The target was a bacterial RidA family protein.

Target sequence: MFKPISTNQAPAAIGPYSQAVDLGNMLFISGQIPLDPNTMEFVSEDIEAQTHQVMKNVGAILKEAGLDYQHLAKASIFLDSMDDFSKVNDIYASYLSEPYPARAAVEVSRLPKGAKVEIEAIAVKN

Starting minibinder sequence: GLLEIMREFVHEVEELLEEVAGDRETQRELSEIMQEAHAELVAIHLEYLARVRRGEGSEEELEREALREMEEILEPAREEFREALERYRRRQQ

Predicted complex (target, then binder):
Amino acid sequence: MFKPISTNQAPAAIGPYSQAVDLGNMLFISGQIPLDPNTMEFVSEDIEAQTHQVMKNVGAILKEAGLDYQHLAKASIFLDSMDDFSKVNDIYASYLSEPYPARAAVEVSRLPKGAKVEIEAIAVKN
Amino acid sequence: GLLEIMREFVHEVEELLEEVAGDRETQRELSEIMQEAHAELVAIHLEYLARVRRGEGSEEELEREALREMEEILEPAREEFREALERYRRRQQ
Repeated sequence: MFKPISTNQAPAAIGPYSQAVDLGNMLFISGQIPLDPNTMEFVSEDIEAQTHQVMKNVGAILKEAGLDYQHLAKASIFLDSMDDFSKVNDIYASYLSEPYPARAAVEVSRLPKGAKVEIEAIAVKN
Repeated sequence: GLLEIMREFVHEVEELLEEVAGDRETQRELSEIMQEAHAELVAIHLEYLARVRRGEGSEEELEREALREMEEILEPAREEFREALERYRRRQQ
């Protein structure tokens, strides 16, 4: 049985999903796009600022579950353009330390609301 | 650049965390110091990006200002690391 996680420090779940679900040992985090949780608007059209906000949203959800970035075991990075990969990767890495989570990065046709980056993640407790 | 300083800081903390791998209390303490400092570095980086976008100076000048601000965050953080490690090492004696 899973427990939904909710915090007002990450964008509200407006739809049939939770910000994350806690399975006890593992936390499944819904894909985060660069919405400001207070305004529900993109923080910027700049990819670097968008990536920081995505990571902040992931971090807020982790914190609500009693975890931090060090608990990330898997991250999936979705980009509207692979031209942004290097900048996204550098900022993403600045939130992490070894051991790094498993990761995929792919280009997609379109992201929600025209975001340039989306990250979904799995965290493991302990 | 700014991202390089942030990455170097994370690497520095990784090395410290490995040094104290057998002591969860010290690891938690170092991680908390790191997370607080990193949040401030991110805020500086975001302000730099915003100032560049607004044209508030040359990128070179704005980068130098941001680097100075980051060093002001990093100096006390490194002192806190040293203090935490000193307490750990004394407990190991």

All structures and binding outcomes described here were predicted by computation, and none was measured.

The first design carried Arg7→Ala, and its affinity for the target was estimated to be lower than that of the current lead, the starting binder. Arg7, on the binder's first helix, had only grazed the target's Asp90. With alanine there, the binder could not be placed reliably on the target, a loss that so faint a contact did not explain.

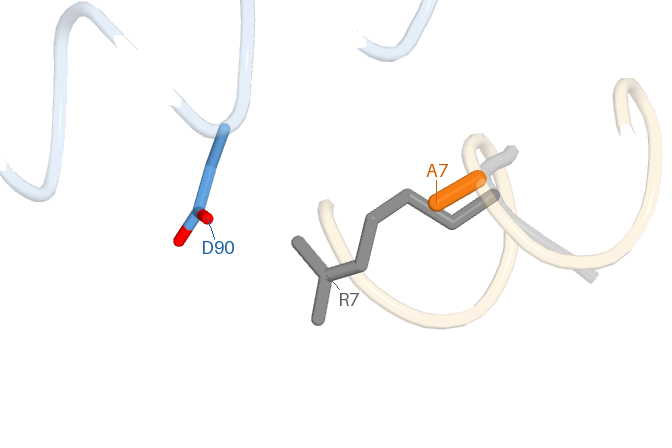
Arg7→Ala beside the target's Asp90, with the old side chain in gray, the new one in orange and target residues in blue. Dashes in these pictures mark polar contacts in a single prediction; the description keeps to bonds found in a majority of the models.

For Leu49→Asn, the prediction was a decline in affinity from the current lead. Leu49, on the binder's second helix, had rested against the target's Glu48. Asparagine exchanged a nonpolar tip for an amide, which may have fitted that spot less well, although no dependable model of the complex emerged to show it.

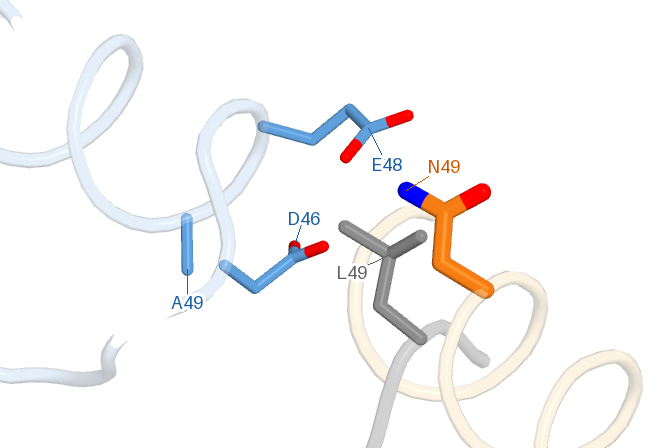
Leu49→Asn with the target's Asp46, Glu48 and Ala49.

The binder bearing Val10→Phe and Val42→Ala was predicted to underperform the current lead. Val10 on the first helix had touched the target's Ser97, while Val42 on the second had lain against its His52 and Tyr95. The new complex was uncertain. Added bulk at one position or lost packing at the other could have been responsible.

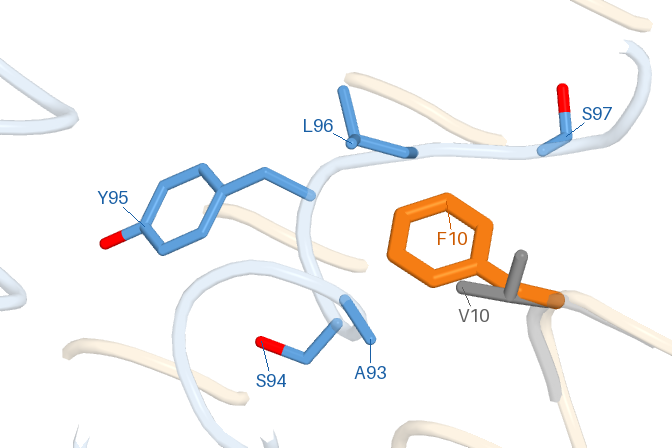
Val10→Phe laid onto the earlier design's pose, with the target's Ala93, Ser94, Tyr95, Leu96 and Ser97.

A design combining His45→Arg and Leu46→Trp was expected to lose affinity. On the binder's second helix, His45 had formed a hydrogen bond with the target's His52, and Leu46 had contacted both that histidine and the target's Ala49. The larger replacements may have crowded this patch, but the design had no clear binding position and neither substitution could be blamed alone.

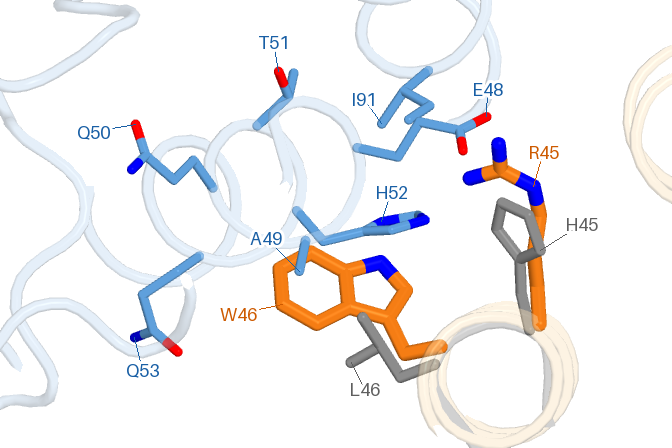
His45→Arg and Leu46→Trp laid onto the earlier design's pose, with target residues including Glu48, Ala49, His52 and Ile91.

Introduced into the current lead, Arg7→His produced a loss in predicted binding. Histidine is shorter than arginine and mostly uncharged, and like alanine it left the binder's placement in doubt. The two results suggested that arginine's reach or charge mattered more than its marginal contact with the target's Asp90 implied.

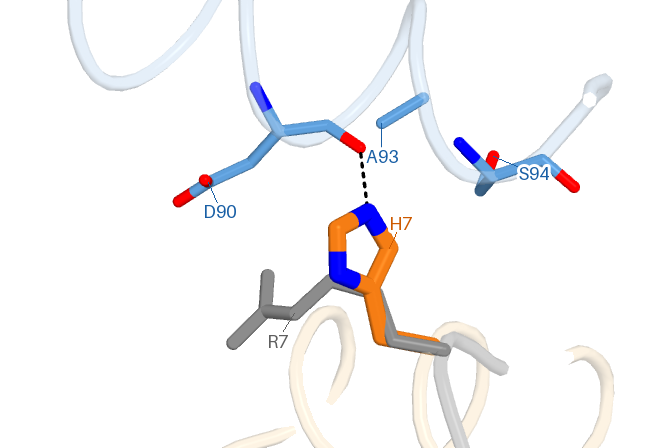
Arg7→His with the target's Asp90, Ala93 and Ser94.

Placing Leu49→Gln in the binder compromised its computed affinity. Glutamine offered more reach than asparagine in place of the leucine that had met the target's Glu48, yet it too gave no trustworthy complex. An amide seemed poorly suited here at either length.

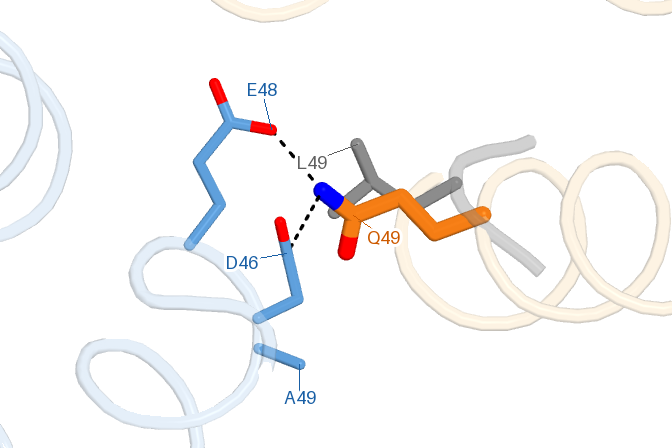
Leu49→Gln near the target's Asp46, Glu48 and Ala49.

With Leu3→Ala and Val42→Lys together, affinity was estimated to be lower than that of the current lead. Leu3, near the start of the binder's first helix, had made a hydrophobic contact with the target's Ile91. Alanine shortened that side chain, while lysine put a charge where valine had met the rings of the target's His52 and Tyr95. Either could have hurt, and the binding geometry remained unresolved.

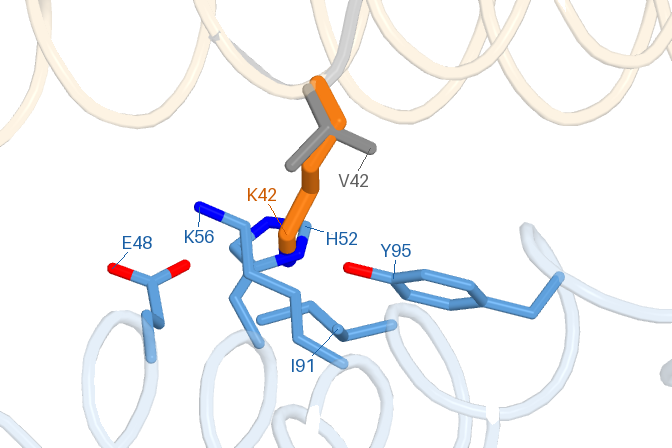
Val42→Lys laid onto the earlier design's pose, with the target's Glu48, His52, Lys56, Ile91 and Tyr95.

The affinity prediction for Arg53→Ile was a decline from the current lead. Arg53, far along the binder's second helix, had brushed the target's Glu45 and Asp46. The isoleucine design could not be positioned with confidence. Because opposite charges attract without close packing, removing a positive charge near these acidic residues was a plausible cause.

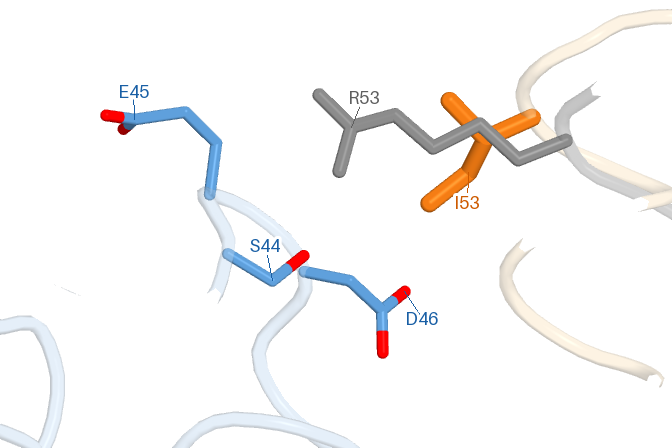
Arg53→Ile with the target's Ser44, Glu45 and Asp46.

The binder bearing Leu3→Asp underperformed the current lead in the prediction. A short, charged side chain replaced the leucine that had leaned on the target's Ile91, and no reliable complex resulted. Aspartate was probably a poor partner for that nonpolar surface, particularly with the target's Asp90 next door.

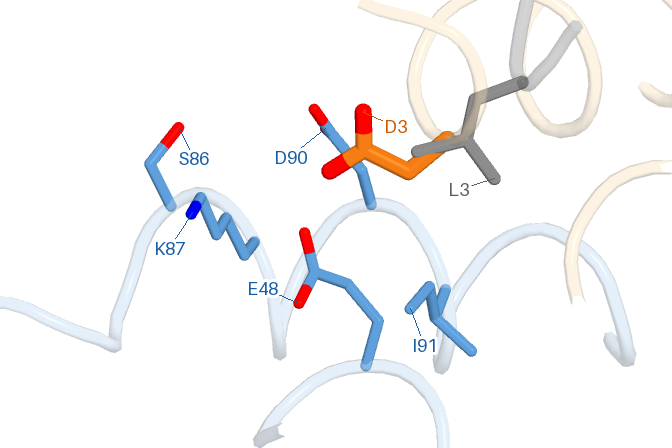
Leu3→Asp with the target's Glu48, Ser86, Lys87, Asp90 and Ile91.

The design pairing Leu49→Lys with Glu80→Arg was predicted to lose affinity. The binder's Leu49 had contacted the target's Glu48, whereas Glu80, on its third helix, had no consistent partner on the target. Lysine might have seemed a natural match for a glutamate, but the model was too uncertain to show any salt bridge, and the two effects could not be separated.

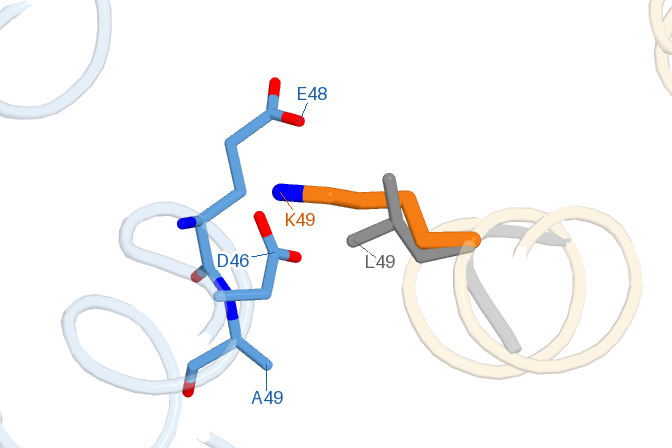
Leu49→Lys laid onto the earlier design's pose, with the target's Asp46, Glu48 and Ala49.

Introduced together into the current lead, Val42→Ile and Leu49→Lys produced a loss in modelled binding. Isoleucine added just one carbon to the side chain facing the target's His52 and Tyr95, while lysine again replaced the leucine beside its Glu48. The binder found no convincing placement. Two losses involving this lysine cast suspicion on it, though neither design isolated it.

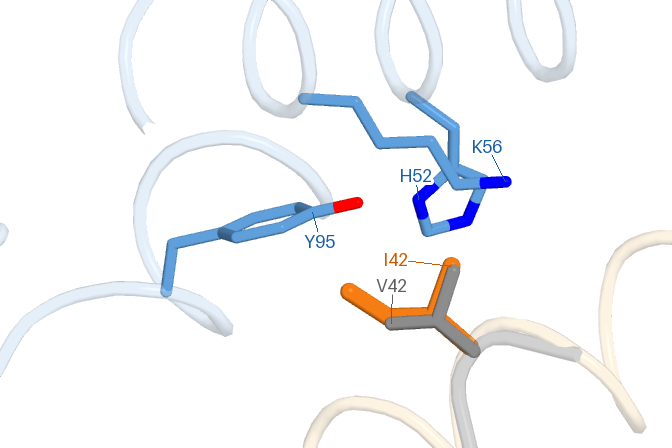
Val42→Ile laid onto the earlier design's pose, with the target's His52, Lys56 and Tyr95.

With Glu14→Ala in the binder, predicted affinity was roughly conserved. Glu14, on the first helix, had touched the target's Ser97 and Glu98 and hydrogen-bonded to the latter's backbone, at the price of bringing two negative charges together. Alanine kept only a faint contact with Ser97, while the binder's Arg53 gained a salt bridge to the target's Asp46. Gains and losses may have cancelled, and the substitution was not carried forward.

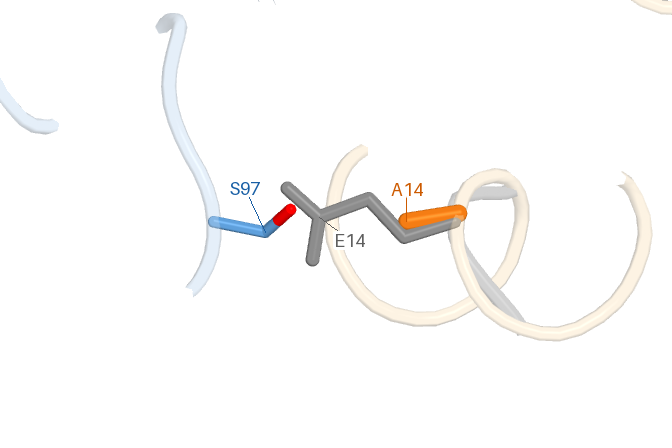
Glu14→Ala beside the target's Ser97, with the old binder laid onto the new pose.

The Leu46→Glu design's affinity was estimated to be far higher than that of the current lead. Leucine had sat against the target's Ala49 and His52. Glutamate retained the His52 contact and added a salt bridge to the target's Lys56, and elsewhere the binder's Arg7 settled against the target's Ala93. The likely lesson was that one side chain could do two jobs, packing with its carbon stem while pairing charges with its tip. This design became the current lead.

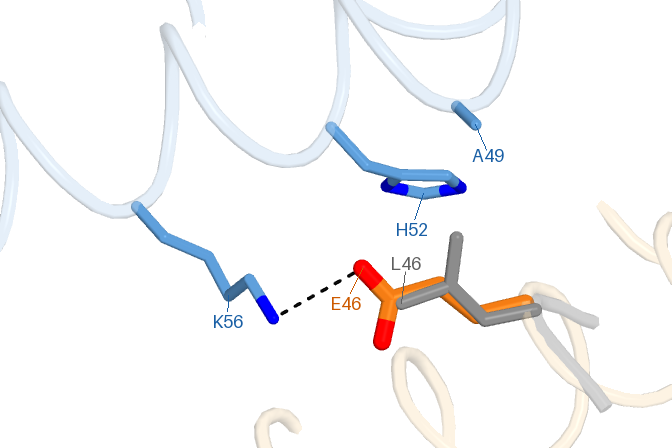
Leu46→Glu with the target's Ala49, His52 and Lys56.

For Gln35→Thr, computed affinity declined from that of the current lead. Gln35, on the binder's second helix, had hydrogen-bonded to the target's Asp68 in the starting design but only skimmed it in the current lead. Threonine made no lasting contact with the target. Its shorter reach may have mattered, as may its branching next to the backbone, which helices tend to disfavor.

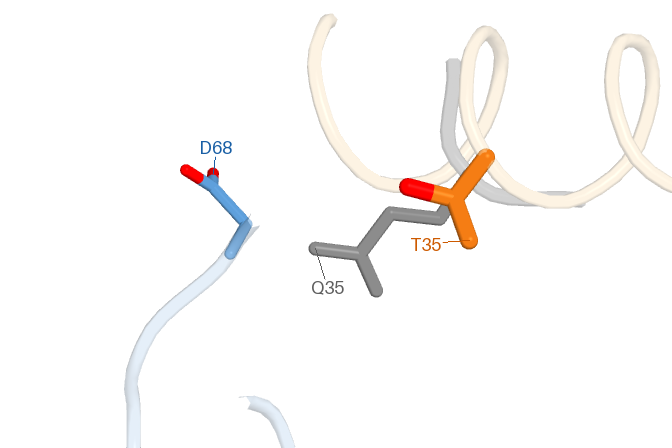
Gln35→Thr beside the target's Asp68.

The binder bearing Leu3→Glu and Arg53→Glu was predicted to fall far short of the current lead. Like the leucine before it, Glu3 lay against the target's Asp90 and Ile91, but it brought a negative charge close to the target's Glu48 and Asp90. Glu53 hydrogen-bonded to the target's Ser44, where arginine had lightly touched Ser44, Asp46 and Ala49.

First-helix contacts also shifted, with the binder's Val10 leaving the target's Tyr95 and Leu96 for Ser94. Repulsion from an acidic surface was a reasonable explanation, although each substitution's share was unknown.

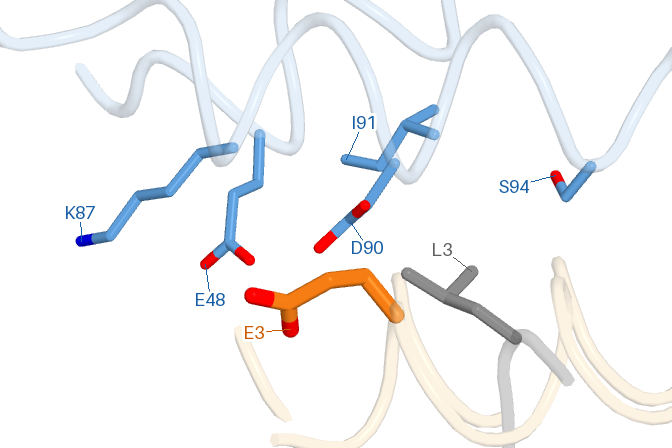
Leu3→Glu with the target's Glu48, Lys87, Asp90, Ile91 and Ser94.

The design with Leu49→Ile and Arg53→Lys was expected to lose a great deal of affinity. Ile49 extended leucine's contact with the target's Glu48 to Asp46 and Ala49, while Lys53 merely grazed the target's Glu45. Farther away, the binder's Leu3, Arg7 and Val10 lost their respective contacts with the target's Asp90, Ala93 and Tyr95. Two conservative substitutions had apparently unsettled the wider interface, showing that more local contact need not mean better predicted binding.

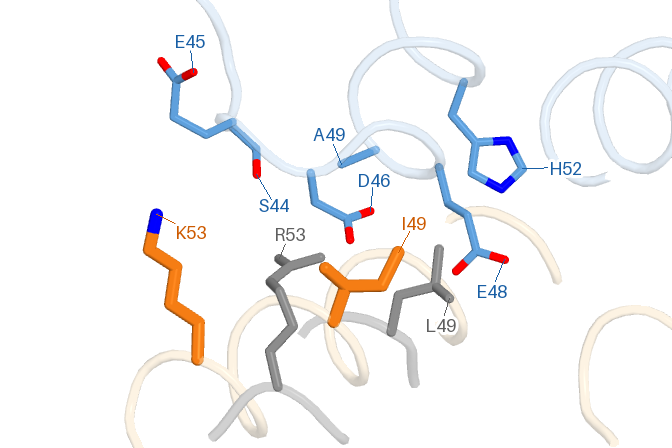
Leu49→Ile and Arg53→Lys with the target's Ser44, Glu45, Asp46, Glu48, Ala49 and His52.

Introduced alone into the current lead, Leu49→Arg produced a large loss in predicted binding. Leucine's contact with the target's Glu48 gave way to a complex that could not be modelled with any certainty. Taken with the lysine designs, this suggested that a long, positive side chain fitted poorly here despite the acidic neighbors.

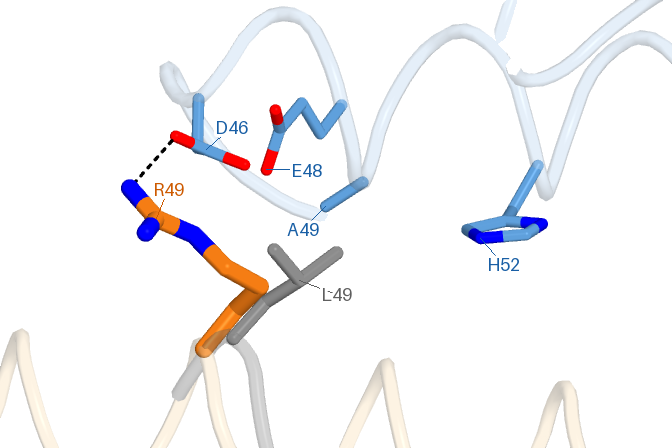
Leu49→Arg with the target's Asp46, Glu48, Ala49 and His52.

Putting Glu46→Asp into the binder severely compromised its modelled affinity. Aspartate kept the charge but was one carbon shorter, and the design had no well-defined binding position. Glutamate's length was probably needed to lie along the target's His52 and still reach its Lys56.

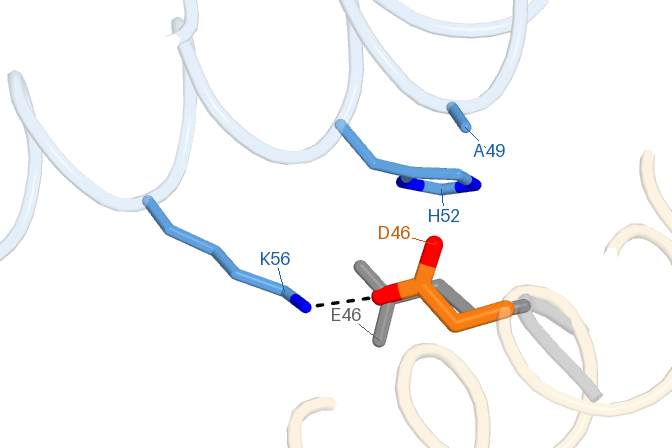
Glu46→Asp with the target's Ala49, His52 and Lys56.

With Met34→Lys and Leu49→Thr, affinity was estimated to be higher than that of the current lead. Met34, on the binder's second helix, had made no stable contact with the target, whereas Lys34 formed a salt bridge with the target's Asp68. The compact Thr49 preserved the contact with the target's Glu48. The binder's His45 also gained a contact with the target's Ile91, although its Glu14 came near the like charge of Asp68.

The new salt bridge was an appealing explanation, but neither substitution was tested alone. Both were carried forward.

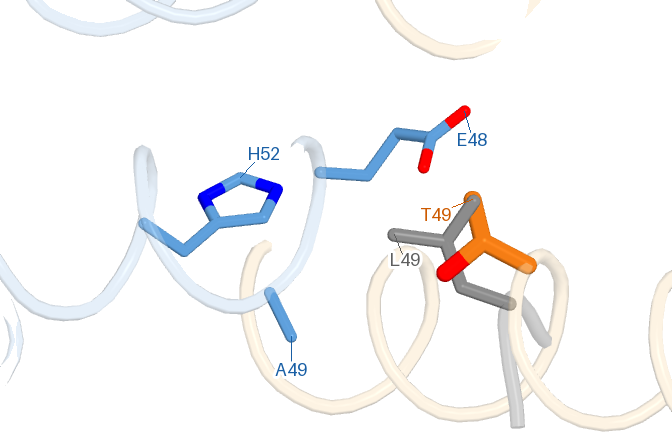
Leu49→Thr with the target's Glu48, Ala49 and His52.

That design was the best overall. It combined Met34→Lys, Leu46→Glu and Leu49→Thr, had a confidently modelled interface, and was predicted to bind far better than the starting binder.

Final sequence: GLLEIMREFVHEVEELLEEVAGDRETQRELSEIKQEAHAELVAIHEEYTARVRRGEGSEEELEREALREMEEILEPAREEFREALERYRRRQQ

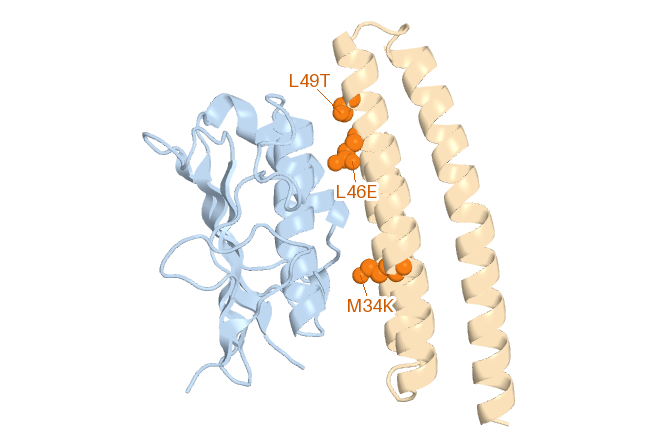
The whole final complex, with the target in pale blue, the binder in pale orange and the side chains that differ from the start as orange spheres.

The predictions favored a binder that covered the target's His52 and its stretch from Asp90 to Leu96, with complementary charges around that center. The clearest preference was for glutamate at binder position 46, reaching the target's Lys56, where leucine and aspartate both fared far worse. The binder's Lys34 and Arg53 supplied further salt bridges, to the target's Asp68 and Asp46 respectively.

On the binder's first helix, the favored design presented nonpolar Leu3, Met6 and Val10 together with the long Arg7, while Glu14 appeared dispensable in the starting binder. On the second, it retained Gln35, a small hydrophobic Val42, and His38 and His45, which hydrogen-bonded to the target's Ser94 backbone and His52 respectively. Support for binder positions 10, 42 and 45 came only from paired substitutions, and positions 6 and 38 were never varied.

At binder position 49, the predictions favored leucine, or threonine in the company of Lys34, while designs with an amide, a long positive side chain or isoleucine there all fell behind. They also argued against acidic residues at binder position 3 and against replacing the binder's Arg7 or Arg53. A complementary charge appeared to help only where the side chain's length and shape also suited the site.